# Designing a minibinder for a Streptomyces CHAD domain protein

The target was a CHAD domain-containing protein from Streptomyces.

Target sequence: MRASQRDADTLTAFEPLRYGARHLLATAETQLAQLPENTVQSRWVYQLGVLRDALDRLDELHEQWLETRDALPATARPGTADFDDALAEHHAESWSYLDDWATHGKALREINSAARKARSPLAPIPVPAPVRRSAARK

Starting binder: NKKKYKYRKVLFKFIKFLLLLALDILDDDKDDDDDDDDDDDILLFLFEAAKAAVAKILEVEEEEEEEEEEEEEA

Structure prediction before any mutation:
């Protein structure tokens, strides 16, 4: 049986993805904080919060899976009920947070696009907002 | 096994989204290529990691289909 090897291979491949996703999220949070308020969609704040919570939960669930796997008896091999039920529970707890990223991740592209437009000198400039930190922008 | 298939389907969507996002940001950064090489390195790392993760998911799906066939015969 190769189920534990497949599980280990899947987890190893996933680690850099969480790291990269966290970097992309941090970039978008910085971009959002610097955008003029009249260019910001209010849902973006909510969506970034969902994405951040999902990553934090995925990290926690990964650590919980490692603890659960290590606590299983030696007889609980892949294919037995003990192992398969624990892995299924881990998948059931994890998939909704992955789905959060698939559903709401478009906010990262939208925020990046808005930030790029705010840098463009050819774009029409929205009504200037006197309270923004746009003094560093032209 | 429904939970397993749902997890993998969503995992694939997540990886595909990260690939598309990384490519989109890399294209936007071409005009400003002096000092942001660290960000490009992270995005390229993510791109390669996402390709490897897709390959692993497909390999796992093939191996589990083989195991399910063997269990039905036993």
């Amino acid at each position: 049986m190769r189920a534990s090897q497949r599980d280990a291979d899947t987890l190893t491949a996933f680690e850099p993805l969480r790291y990269g996703a966290r970097h992309l999220l941090a970039t978008a949070e910085t971009q959002l904080a610097q955008l003029p308020e009249n260019t910001v969609q209010s849902r973006w704040v909510y969506q970034l919060g969902v994405l951040r919570d999902a990553l934090d939960r995925l990290d926690e669930l990964h650590e919980q899976w490692l603890e659960t796997r290590d606590a299983l008896p030696a007889t609980a091999r892949p294919g037995t009920a003990d192992f398969d039920d624990a892995l299924a529970e881990h998948h059931a707890e994890s998939w909704s947070y992955l789905d959060d990223w698939a559903t709401h991740g478009k906010a990262l592209r939208e925020i990046n696009s808005a930030a790029r437009k705010a840098r463009s000198p050819l774009a029409p400039i929205p009504v200037p907002a006197p309270v923004r930190r746009s003094a560093a922008r032209k | 096994n429904k939970k397993k298939y749902k997890y993998r389907k969503v995992l694939f969507k997540f990886i595909k989204f990260l690939l598309l996002l990384a490519l989109d940001i890399l294209d936007d950064d071409k005009d400003d290529d002096d000092d942001d090489d660290d960000d490009d390195d992270i995005l390229l790392f993510l791109f390669e990691a996402a390709k490897a993760a897709v390959a692993k998911i497909l390999e796992v799906e093939e191996e589990e289909e083989e195991e399910e066939e063997e269990e039905e015969e036993a």

Every structure and binding outcome here was a prediction, with no experimental measurement behind it.

## Candidate 1

Aspartate went in place of the binder's Lys4, a first-helix residue that grazed target His91. Here the substitution raised predicted binding, and this became the working design.

Asp4 hydrogen-bonded to His91 and rested against target Ala88, while binder Lys3 and Lys13 formed salt bridges to target Glu89 and Asp99. These gains probably outweighed repulsion from the target's nearby Asp7.

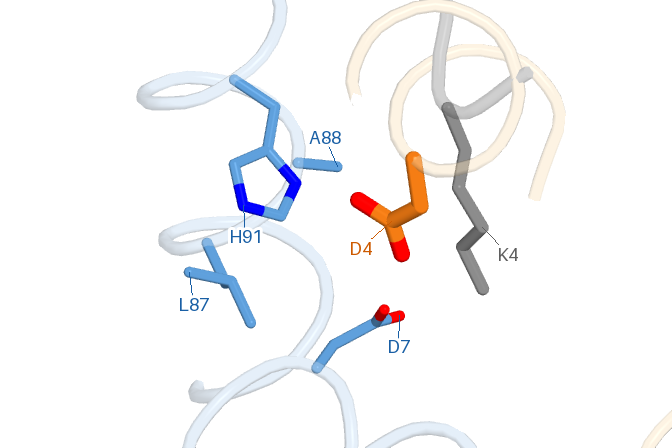
Aspartate (orange) in place of Lys4 (gray), with target Asp7, Ala88 and His91 in blue. The close-ups each come from a single predicted structure, whose polar contacts are dashed; a bond that most other predictions lack is treated as absent in the text.

## Candidate 2

Isoleucine went in place of Val60, which lay against target Arg6 from the binder's second helix. The variant's predicted affinity came out about even with the working design's, so valine stayed.

Ile60 also touched only Arg6, suggesting that its extra carbon found nothing useful to cover.

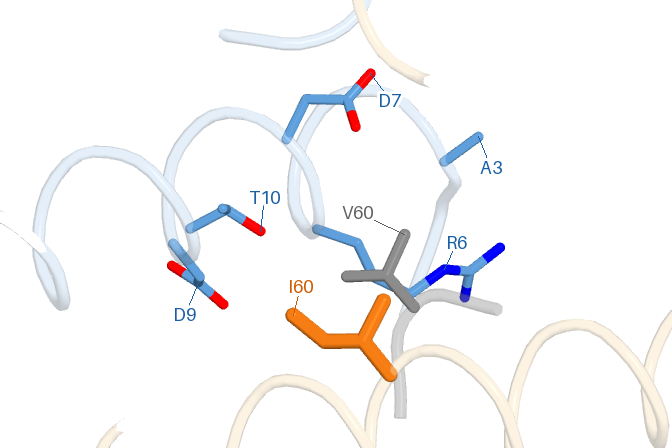
Isoleucine in place of Val60, with target Arg6 and Asp7.

## Candidate 3

This candidate had glutamate in place of binder Tyr7 and arginine in place of binder Phe17. The tyrosine had contacted target His91, Ser94, Trp95 and Leu98, and the phenylalanine target Gly105 and Lys106. By the model's reckoning, the variant was a far weaker binder than the working design, and it was dropped.

No reliable bound structure emerged. Trading rings for charges plausibly removed important packing, though the two effects could not be separated.

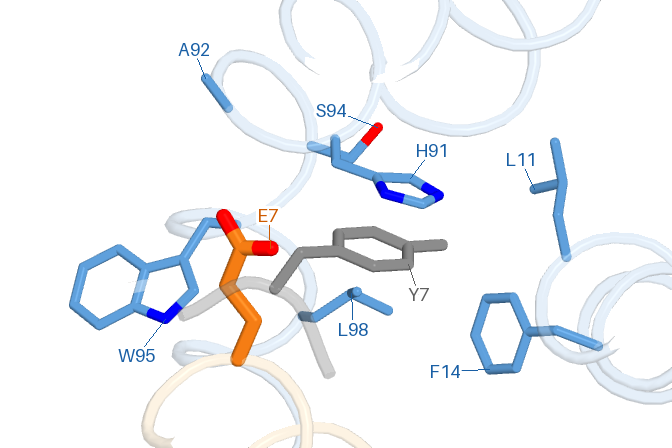
Glutamate in place of Tyr7, with target His91, Ser94, Trp95 and Leu98.

## Candidate 4

Tryptophan went in place of binder Asp4, the hydrogen-bond partner of target His91. Tyrosine also went in place of Asp32, a binder loop residue salt-bridged to target Arg116 and Arg119. For this binder, the pair hindered predicted binding and was set aside.

The model could not place the variant with confidence. Lost polar interactions or added bulk at either site might have been responsible.

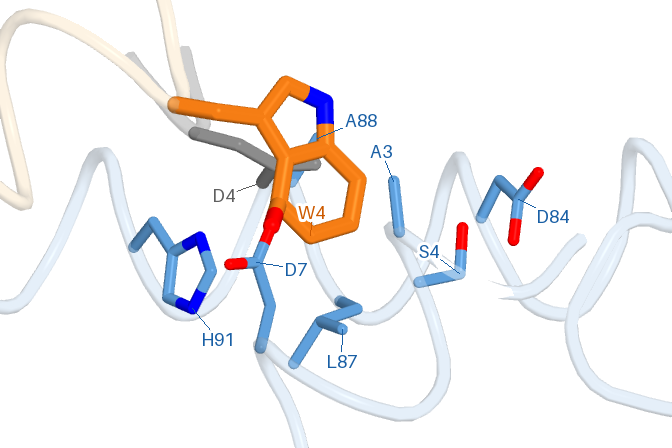
Tryptophan in place of Asp4, with target Asp7, Ala88 and His91.

## Candidate 5

Isoleucine went in place of binder Asp28, which met target Arg116 through packing, a salt bridge and a backbone hydrogen bond. For computed binding to the target, the substitution was roughly neutral, and it was not kept.

Ile28 retained only the packing. The salt bridge apparently added little, as is common where water competes for the charges.

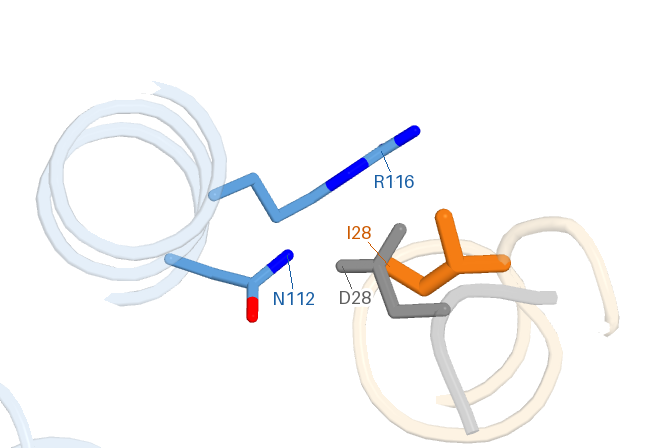
Isoleucine in place of Asp28, with target Asn112 and Arg116 and the old binder overlaid on the new pose.

## Candidate 6

Glutamine went in place of binder Tyr7, whose ring lay among target His91, Ser94, Trp95 and Leu98. Here the substitution sharply lowered predicted binding, so the working design stood.

The binding pose was again uncertain. Even an uncharged polar replacement was costly by itself, suggesting that this patch needed a ring's broad nonpolar face.

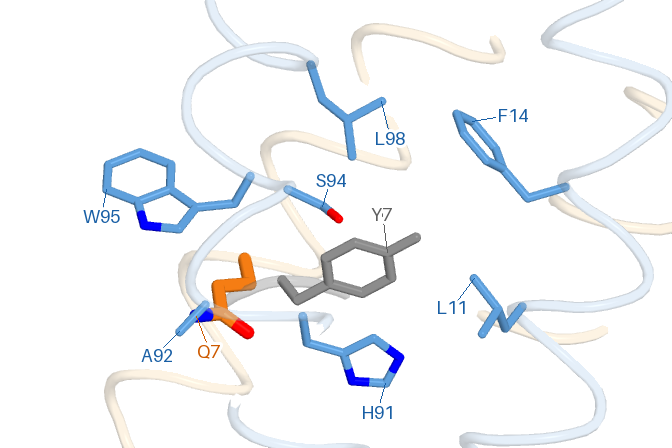
Glutamine in place of Tyr7, with target His91, Ser94, Trp95 and Leu98.

## Candidate 7

Phenylalanine went in place of Ile42, a residue of the binder's second helix that touched target His23. The variant's computed affinity came out ahead, making it the working design.

Phe42 reached target Gly20 and Leu24 as well as His23. Glycine leaves an opening on a helix surface, which the flat ring probably covered. Binder Leu46 loosened its contacts, while binder Glu66 gained a salt bridge to target Arg2.

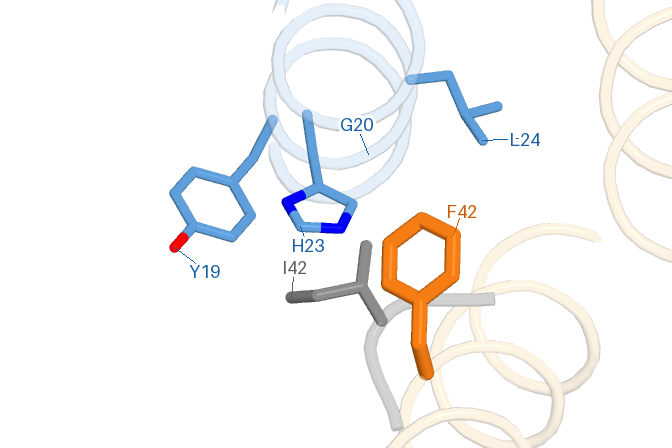
Phenylalanine in place of Ile42, with target Gly20, His23 and Leu24.

## Candidate 8

Leucine went in place of binder Val10, and methionine in place of binder Ile25. The valine had touched target Trp95, Leu98 and Asp99, while the isoleucine only brushed target Leu24 and Asn112. The model rated this variant a stronger binder than the working design, and both substitutions were carried forward.

Leu10 kept Trp95 and Leu98, and Met25 settled against target Thr27, Ala28 and Asn112. Binder Lys3 also engaged Trp95. Longer nonpolar side chains, both comfortable in helices, may have fitted better, but neither was tested alone.

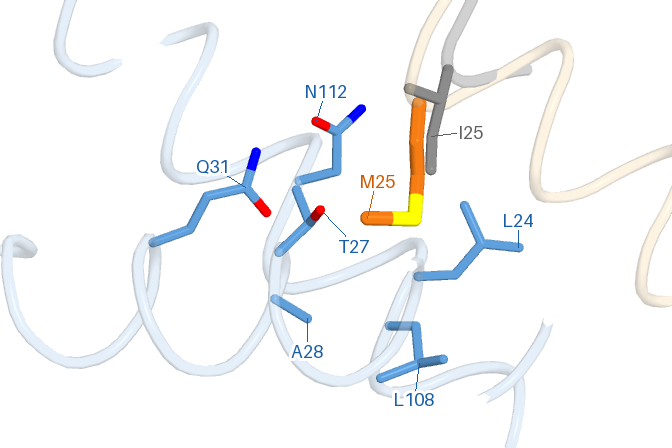
Methionine in place of Ile25, with target Leu24, Thr27, Ala28 and Asn112.

## Candidate 9

Phenylalanine went in place of binder Tyr7, which by now contacted target Leu11, His91, Ser94 and Leu98. Methionine went in place of binder Asp29, which had no lasting target contact. For this binder, the pair helped predicted binding, and both joined the working design.

Phe7 kept the tyrosine's partners and added target Phe14, whereas Met29 merely grazed target Thr27. The ring thus seemed to matter more than its hydroxyl, although the gain could not be assigned to either substitution.

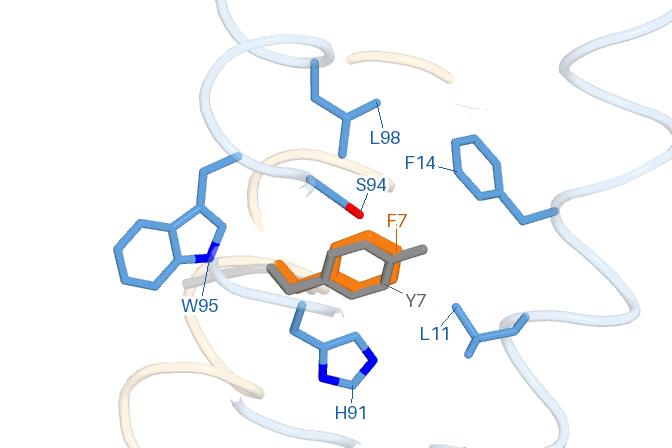
Phenylalanine in place of Tyr7, with target Leu11, Phe14, His91, Ser94 and Leu98.

## Candidate 10

Methionine went in place of binder Arg8, which formed a salt bridge with target Asp7. For predicted binding, this was strongly detrimental, and arginine stayed.

Met8 lay against Asp7 and target Thr10 but could not pair with the charge. Binder Lys3 also lost its hold on target Glu89 and Trp95. Arg8 probably helped anchor this end of the helix, and may have offset the repulsion between binder Asp4 and target Asp7.

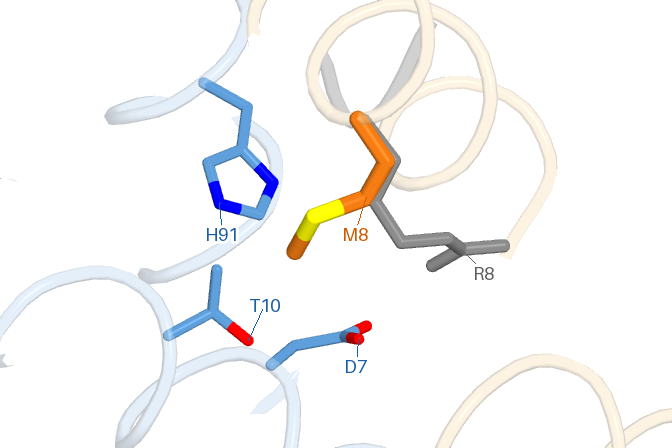
Methionine in place of Arg8, with target Asp7 and Thr10.

## Candidate 11

Tyrosine went in place of binder Phe14, which nestled among the target's Phe14, Leu17, Ala21, Leu98 and Trp101. Aspartate went in place of binder Glu66, the salt-bridge partner of target Arg2. Here the pair lowered computed binding and was discarded.

Tyr14 hydrogen-bonded to the Leu17 backbone but lost Ala21, and the shorter Asp66 no longer held Arg2. Either a hydroxyl in nonpolar surroundings or the missing salt bridge could have explained the decline.

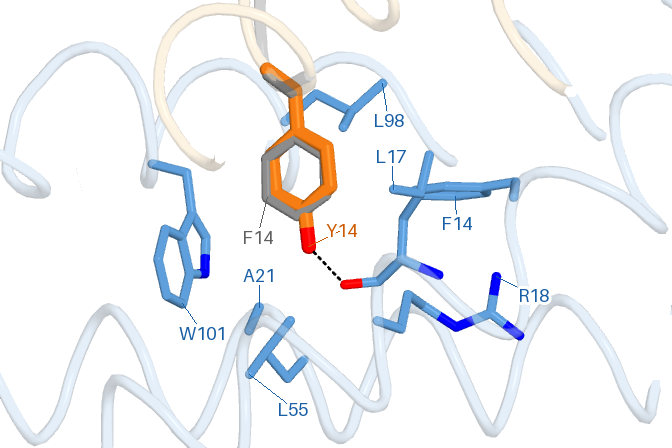
Tyrosine in place of binder Phe14, with target Phe14, Leu17, Ala21, Leu98 and Trp101.

## Candidate 12

Glutamate went in place of Asp32, in the binder's loop, which no longer touched the target consistently. Predicted affinity came out about level, and the working design was unchanged.

Glu32 found no partner either, as might be expected of a similar side chain away from the interface. A salt bridge between binder Asp24 and target Arg116 disappeared without evident cost.

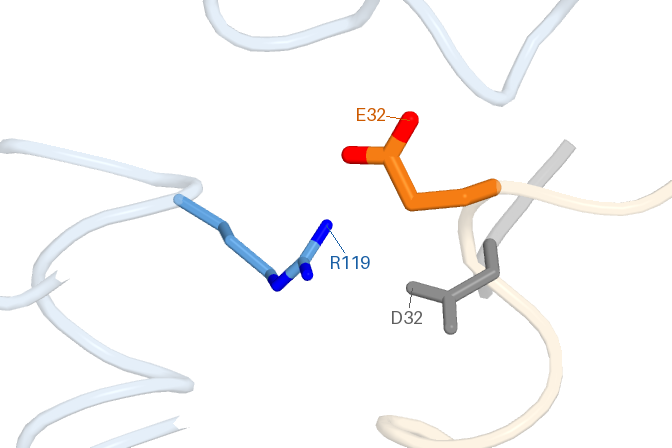
Glutamate in place of Asp32, with target Arg119.

## Candidate 13

Phenylalanine went in place of binder Leu46, which lightly touched target Leu17, Gly20 and Leu24. By the model's reckoning, the variant bound more weakly than the working design, so leucine remained.

Phe46 pressed against Leu17 and Gly20, but binder Phe14 lost its contact with Leu17. The larger ring may have disturbed its neighbors' fit.

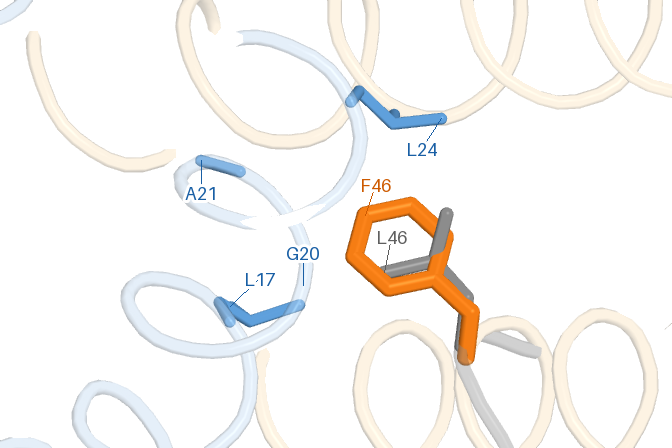
Phenylalanine in place of Leu46, with target Leu17, Gly20 and Leu24.

## Candidate 14

Tyrosine went in place of binder Met29, which skimmed target Thr27. For this binder, the substitution was essentially neutral in the prediction and was not adopted.

Tyr29 leaned on target Arg119 and hydrogen-bonded to it. Contacts with such a flexible side chain at the interface's edge were presumably worth little.

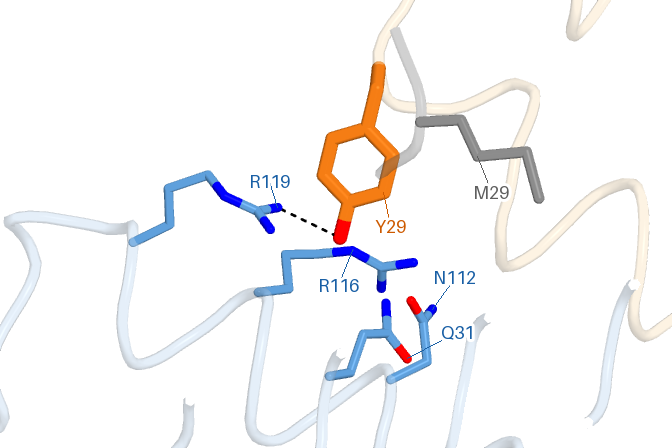
Tyrosine in place of Met29, with target Arg116 and Arg119 and the old binder overlaid on the new pose.

## Candidate 15

Glycine went in place of binder Ala49, which sat against target Pro16 and Leu17. Aspartate again went in place of binder Glu66, the partner of target Arg2. For modelled binding, the pair was highly detrimental, and neither was kept.

Gly49 made only faint contact with target Ala13, Pro16 and Leu17, and Asp66 lost the salt bridge. Glycine removes a methyl group and tends to destabilize helices, so it plausibly contributed, though its share was unknown.

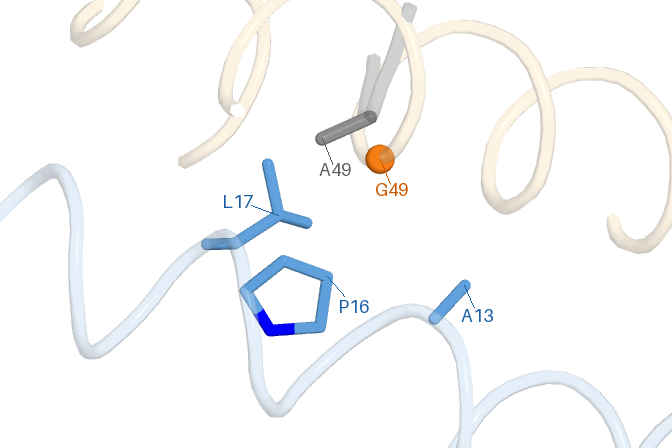
Glycine in place of Ala49, with target Ala13, Pro16 and Leu17.

## Candidate 16

Phenylalanine again went in place of binder Leu46, which lay loosely by target Leu17, Gly20 and Leu24. Leucine also went in place of binder Glu61, which had no regular target partner. Here the pair greatly lowered predicted binding and was dropped.

Phe46 packed against the residues that leucine had brushed, and binder Phe14 again lost Leu17. Binder Arg8 also came near the like-charged target Arg6. Leu61 made no steady contact, so why the pair fared worse than Phe46 alone remained unclear.

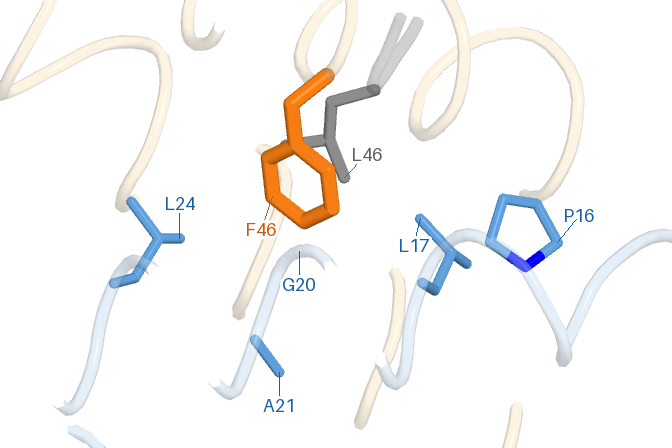
Phenylalanine in place of Leu46, with target Pro16, Leu17, Gly20 and Leu24.

## Candidate 17

Threonine went in place of binder Asp4, which touched target Ala88 and hydrogen-bonded to target His91, close to target Asp7. The variant's expected affinity came out behind the working design's, so aspartate stayed.

Thr4 kept the hydrogen bond and touched Asp7 without charge repulsion, but lost Ala88. The hydrogen bond alone therefore did not seem to explain aspartate's advantage. Its fit, or its charge near the start of a helix, may also have counted.

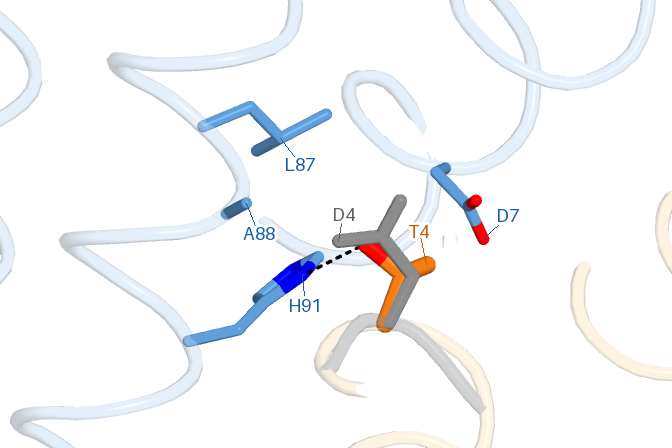
Threonine in place of Asp4, with target Asp7, Ala88 and His91.

## The final design

Candidate 9 was the best overall, with a confidently modelled interface and far better predicted binding than the starting binder. Its substitutions were Asp4, Phe7, Leu10, Met25, Met29 and Phe42.

Final binder: NKKDYKFRKLLFKFIKFLLLLALDMLDDMKDDDDDDDDDDDFLLFLFEAAKAAVAKILEVEEEEEEEEEEEEEA

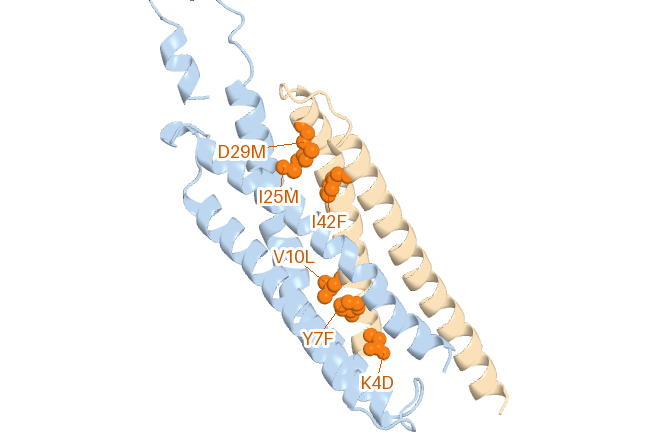
The final complex, with the target in pale blue, the binder in pale orange and the substituted side chains as orange spheres.

## What this target wanted from a binder

The predictions favored a nonpolar core along the binder's first helix. An aromatic ring at position 7 lay by target His91 and Leu98, Leu10 met target Trp95, and Phe14 and Phe17 met target Trp101. Met25 extended this surface toward target Thr27 and Ala28. On the second helix, the predictions favored phenylalanine at 42, over target Gly20, and leucine over phenylalanine at 46, while Ala49 fitted against target Pro16.

Among charged binder residues, the clearest preferences were aspartate at 4, beside target His91, and arginine at 8, paired with target Asp7. The substitutions tried singly at binder positions 28, 29, 32 and 60 made little predicted difference.

The predictions argued against a nonaromatic polar residue at binder position 7, removing the charge at 8, and extra bulk at 46. Tryptophan at 4, tyrosine at 14 or 32, arginine at 17, glycine at 49, leucine at 61 and aspartate at 66 appeared only in unfavorable pairs, so the case against each was less certain.